User: My target is a probable deoxycytidylate deaminase from a bilaterian animal. Where does this 63-residue minibinder sit on it?
Target: MNGTGDRNSKRTDFLEWQEYFMAVAFLAAKRSKDPCTQVGACIVNDDNVIVGIGYNGMPKGCDDDAFSWAKKSQNRRDNKHLYEVFFLVCHAELNAILNKNCSDIKGCTIYVALFPCNECAKVIIQSGIKEVVYMSDKHAHKCNTIASKKMLNAANVKYR
Starting binder: PPPLFTKSQVYDLFMSMFFDFVRATADDDDDGEMTPDERRALPFLSRVRSVVVRNNPDRIVDD

Structure prediction before any mutation:
Amino acid sequence: MNGTGDRNSKRTDFLEWQEYFMAVAFLAAKRSKDPCTQVGACIVNDDNVIVGIGYNGMPKGCDDDAFSWAKKSQNRRDNKHLYEVFFLVCHAELNAILNKNCSDIKGCTIYVALFPCNECAKVIIQSGIKEVVYMSDKHAHKCNTIASKKMLNAANVKYR
Amino acid sequence: PPPLFTKSQVYDLFMSMFFDFVRATADDDDDGEMTPDERRALPFLSRVRSVVVRNNPDRIVDD
């Protein structure tokens, strides 16, 4: 360990920018109220400034007790509640883009733990984001992820 | 400055972040074995935790 106790030299064991921003995305997921899946996203500009953070959740005003978070109903009479999560929950990427604290995120990079679904890929493209940094594409074999990659490739949005 | 956290508290936070990732990447047939994604994510979060702890010796202390 170089410089143990040496406070006059630059530290060499600090987080690289990409490690830092991915860690922010992981931390953002801790805000999610979703009992099953917690995901976060972090948008960064070319000056390494965070310009948007999001996590998955119900839209504003829709997260009261009147809505169910359950993916599957164990009660046959309650099948409508199964579909509320799939219809209402906003993904972390969408929320990060809509939460931007500047007028324009064209050219920004988005950090996410899980590769964006096809709907989030559309929003990423339309917002002008140039790059997606992801930890996992575990669902790469699924049609919506294949569609996401096709759209991102066609729009010249990098992903790594 | 006064200490803010113990090392155990920081460890628990980062493990909680890892388990959020495990749930986010889970498939229907999750058998509890670590996936390739989990094998990448755990060392990543461990490195982040290690850097945070090493660089804050006055704020993060032994239990």

Model: Its two helices cover a helical stretch of the target, from E19 to K30, and loops around R11 to L15, Q38, A113 and M135 to K142. The structures and binding outcomes described here are all computed, not measured.

User: I'm thinking about Q9E+N55S for the binder. Worth it?

Model: Probably, yes. A gain in binding is predicted. Position 9 has no lasting target contact either way. On the second helix, S55 keeps asparagine's hydrogen bond to target R11 with less bulk against it. Neither change can take sole credit yet, and this candidate becomes the current lead.

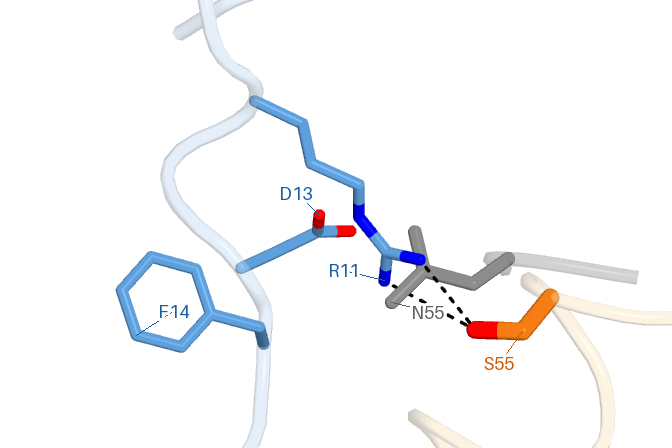
N55S near target R11, D13 and F14, with the old side chain gray, the new one orange and target residues blue. In every panel, a dashed line is a polar contact in that particular model; the text follows the consensus of the predictions, so the two can differ.

User: Is L45W tolerated without loss of affinity?

Model: No, predicted affinity drops sharply. Binder L45 rests against target F26, and with tryptophan there is no reliable docked structure. The large ring may not fit.

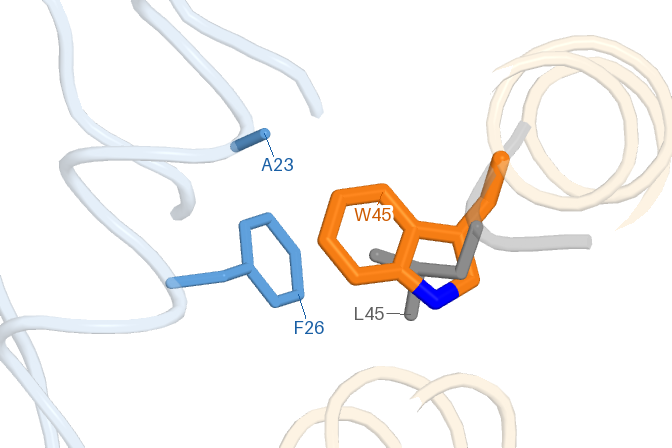
L45W beside target A23 and F26.

User: Before I order D20W+R23F, does it hurt binding?

Model: Yes, predicted binding suffers badly, and the binder's placement becomes uncertain. On the first helix, D20 forms a salt bridge with target K30, and R23 hydrogen-bonds to target Q38. Aromatic rings probably suit this polar patch poorly.

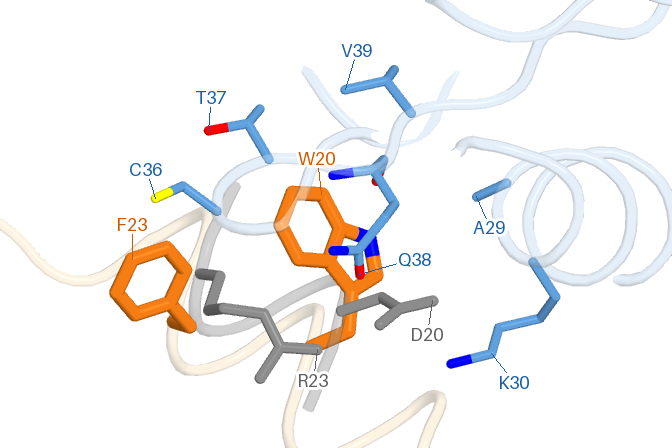
D20W+R23F near target K30 and Q38.

User: Would R40K be worthwhile?

Model: Probably, as binding is predicted to improve. In the current lead, R40 only grazes target M135. Lysine lies against that residue and hydrogen-bonds to its backbone, so the slimmer side chain seems to fit better. K40 is carried forward.

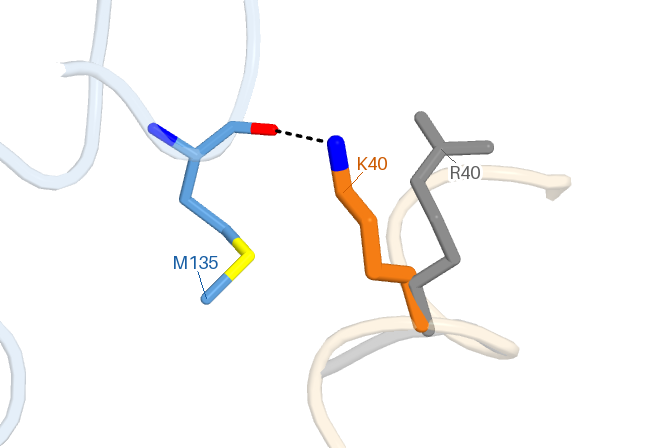
R40K beside target M135.

User: Does affinity survive T25L+A41Q?

Model: No, a large loss is predicted, with no dependable binding mode. Binder T25 touches target K138 and makes a backbone hydrogen bond with it, while A41 just brushes target M135. Both replacements are larger, and either could crowd the interface.

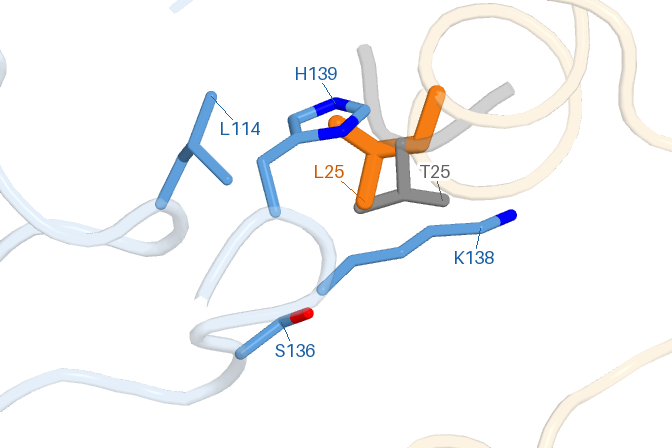
T25L near target L114, S136, K138 and H139.

User: Would ordering A24Y+R47Q cost me binding?

Model: Yes, a great deal in the prediction, which gives no trustworthy complex. Binder A24 sits close to target T37 to V39, where tyrosine may lack room. Glutamine cannot reproduce R47's salt bridge to target E19, and the hydrogen bond to the target's F14 backbone is also at risk.

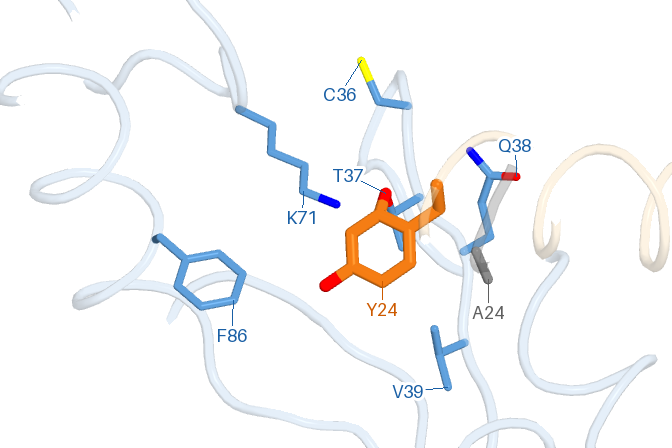
A24Y near target C36, T37, Q38 and V39.

User: Is D37Y worth making?

Model: Probably not; binding is predicted to fall steeply. Binder D37 hydrogen-bonds to target S136. Tyrosine lies against target S136 and K138 and bonds to D137 instead. The original bond to S136 may matter more than the added surface.

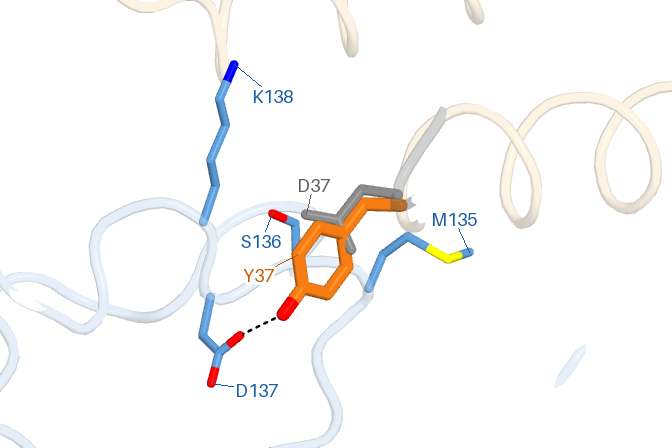
D37Y beside target M135 to K138.

User: Is M17S+A41V tolerated?

Model: No, modelled affinity falls far, and the docking is unreliable. Binder M17 covers target F26, L27 and K30, a largely nonpolar surface that serine is too short and polar to fill. Valine also adds bulk near target M135, so the cause is not isolated.

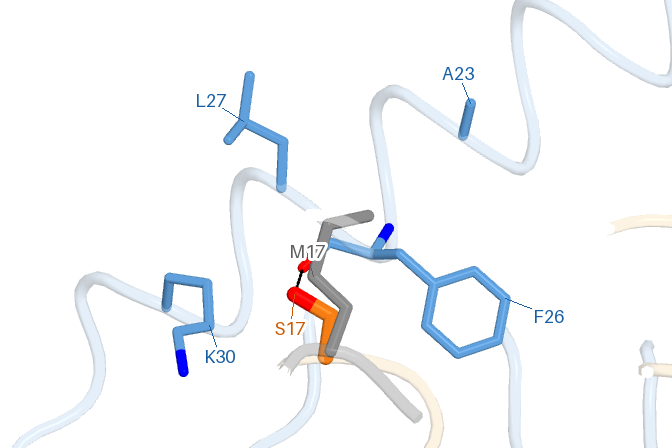
M17S near target A23, F26, L27 and K30.

User: Before L45M+R47M goes on the order sheet, is it harmful?

Model: Yes, predicted binding is much weaker, with no clear placement. The candidate alters L45's contact with target F26 and removes the charge that pairs R47 with target E19.

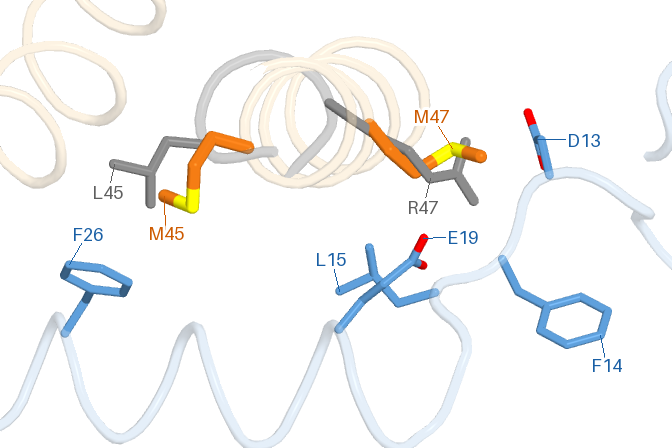
L45M+R47M near target F14, E19 and F26.

User: What about L45M alone?

Model: Binding is still predicted to fall, though less. Methionine stays against target F26, so leucine's branched shape may simply fit better. The milder loss suggests that R47M adds to the damage in the pair.

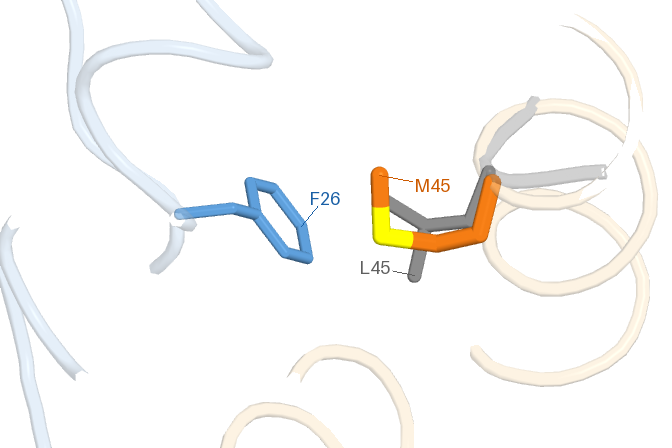
L45M beside target F26.

User: Can I revert with S55N and keep affinity?

Model: No, predicted affinity declines. Both residues hydrogen-bond to target R11, and binder D27 even gains a salt bridge to target K138, so the contacts don't explain it. The result does support serine's part in the earlier gain.

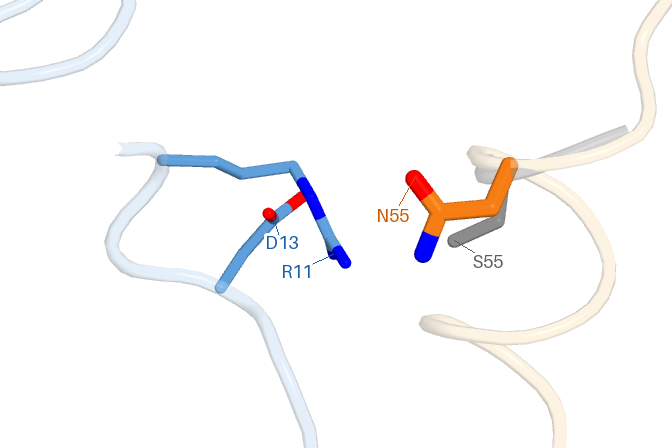
S55N near target R11 and D13.

User: Does M17I+F44W hurt binding?

Model: Yes, severely in the prediction, which leaves the complex unresolved. Binder F44 nestles among target E19, M22, A23, F26 and M135, and M17 also meets target F26. Both changes keep nonpolar character, so shape may be the problem at either position.

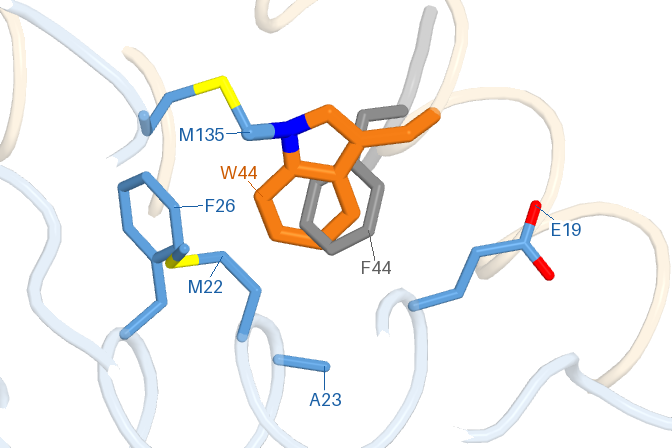
F44W among target E19, M22, A23, F26 and M135.

User: I'm considering F44V. Worth it?

Model: Probably not; a large drop is predicted, without a credible docked arrangement. Valine likely cannot span the pocket that phenylalanine fills, pointing to F44 as an anchor.

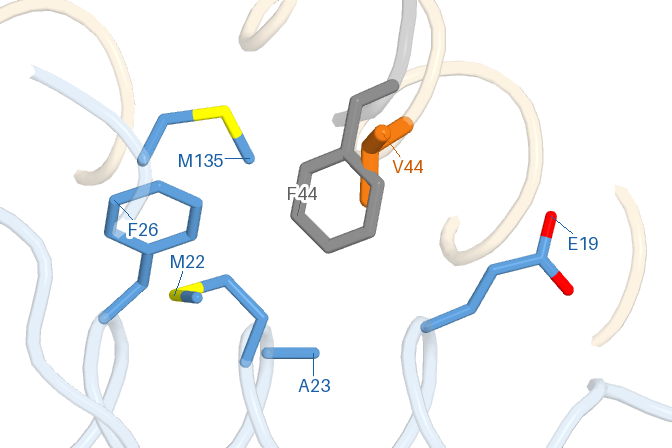
F44V among target E19, M22, A23, F26 and M135.

User: Does affinity hold with A24G+T25V?

Model: No, it is predicted to weaken. G24 only skims the target. V25 touches target L114 and K138, but its backbone hydrogen bond moves from K138 to H139. Binder D30 gains a salt bridge to target K138, while binder D20 loses packing against target K30. Glycine may also loosen the helix.

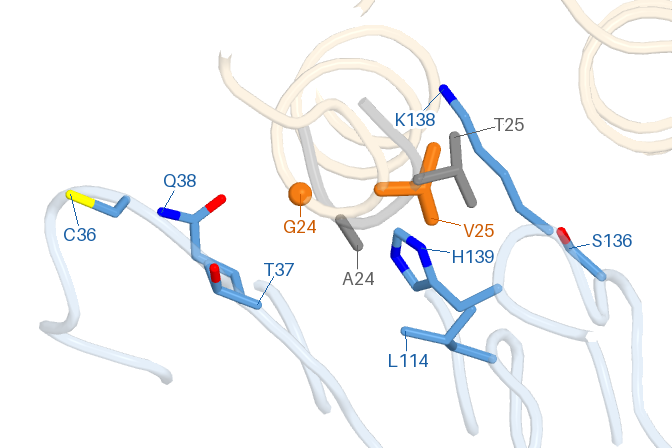
A24G+T25V near target T37, L114, K138 and H139.

User: Before I order A26R, will binding suffer?

Model: No, it is actually predicted to help. In the binder's loop, A26 grazes target H139, whereas arginine has no persistent contact. Binder A41 settles against target M135, so the benefit may be indirect. The current lead now includes R26.

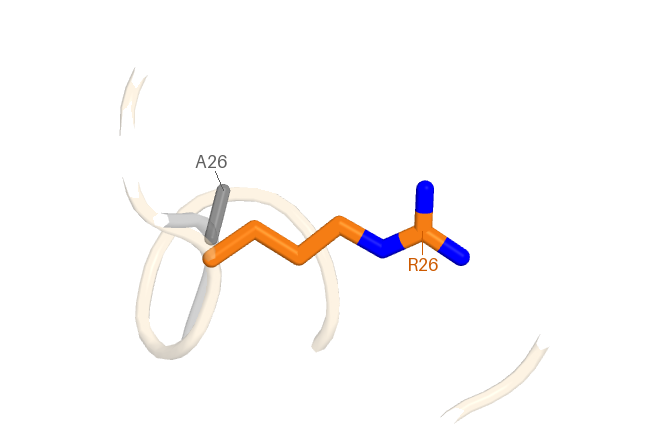
A26R, with no target residue close enough to draw.

User: Is D20S+P43A worth trying?

Model: Probably, yes. Stronger binding is predicted. S20 trades the salt bridge to target K30 for hydrogen bonds to target K30 and Q38. Position 43 makes no stable contact, but replacing proline may steady the second helix. Either change could offset the drawbacks: binder R23 now lies near the like-charged target K30, and A41 loses its packing against target M135. Both changes are kept.

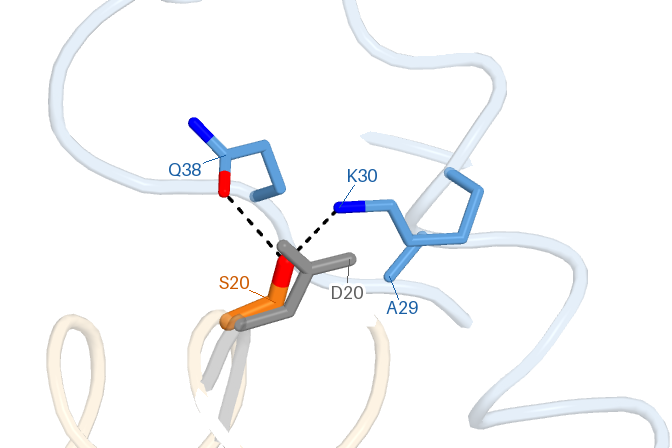
D20S near target A29, K30 and Q38.

User: Is F21Y tolerated?

Model: No, computed affinity falls. Tyrosine meets the same target residues, F26, A113, M135 and S136, but binder K40 loses its hydrogen bond and T25 its packing against target K138. The hydroxyl may be unwelcome in this mostly nonpolar spot.

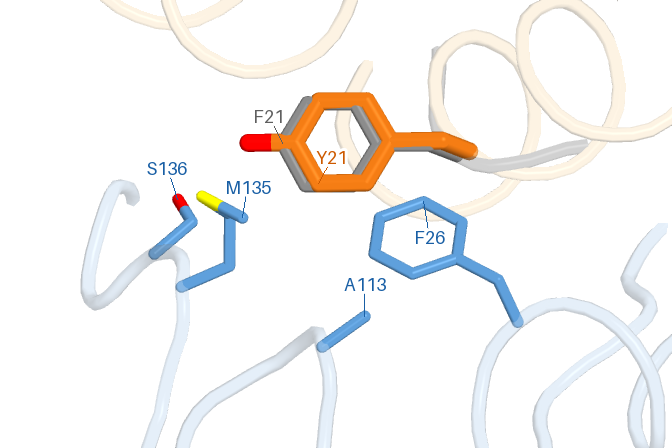
F21Y among target F26, A113, M135 and S136.

User: Would D28S+A41V harm binding?

Model: Yes, predicted binding suffers. Loop position 28 has no regular contact either way. V41 presses more fully against target F26 and M135, but binder F21 loses contact with M135, perhaps displaced by valine. The effect of D28S is not separated out.

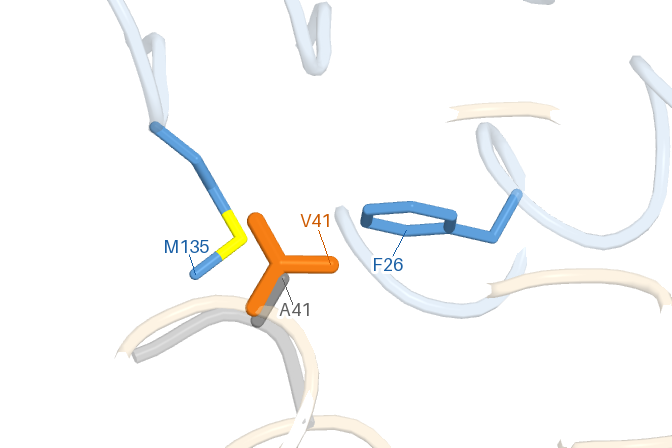
A41V beside target F26 and M135.

User: And is R23Q worth it?

Model: Probably not; binding is predicted to fall. Glutamine removes the like-charge pairing with target K30, but swaps the hydrogen bond to target Q38 for one to the target's P35 backbone. The Q38 bond seems to be worth more.

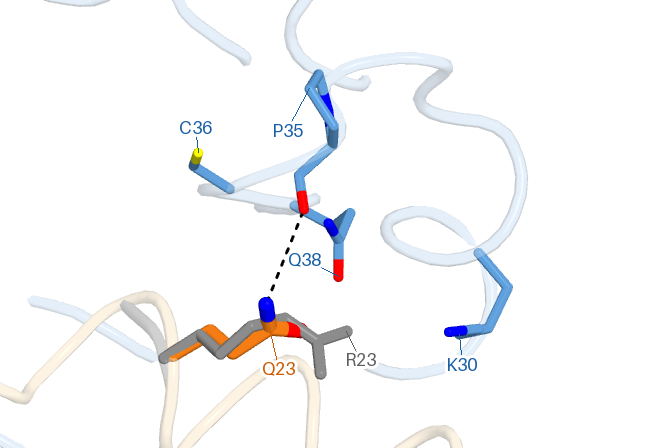
R23Q near target K30, P35, C36 and Q38.

User: Which design comes out best, and what does this target want?

Model: The best carries Q9E+D20S+A26R+R40K+P43A+N55S. It has a confidently modelled interface and is predicted to bind far better than the start.
Final binder: PPPLFTKSEVYDLFMSMFFSFVRATRDDDDDGEMTPDERKALAFLSRVRSVVVRSNPDRIVDD

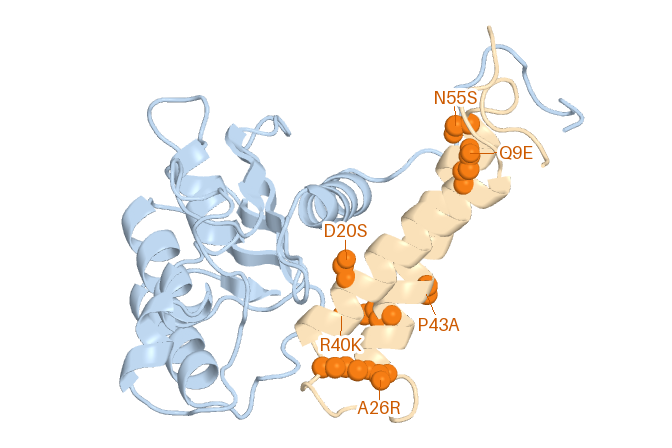
The final complex, with the target pale blue, the binder pale orange and side chains that differ from the start as orange spheres.

The predictions favor a closely fitted nonpolar core around target F26, made of binder M17, F21, F44 and L45. Binder V48 and V51 extend it toward target L15, though neither is varied here.

Around that core, they favor specific polar partners: binder S20 and R23 for target Q38 and K30, D37 for target S136, K40 for the target's M135 backbone, R47 for target E19 and S55 for target R11. They also favor keeping binder T25 against target K138 and alanine at binder positions 24 and 41, though that evidence comes only from paired changes.

They argue against resizing the core residues, putting aromatic rings at the polar positions and removing R47's charge. Extra contacts alone are a poor guide, since several candidates gain some and are still predicted to bind less well.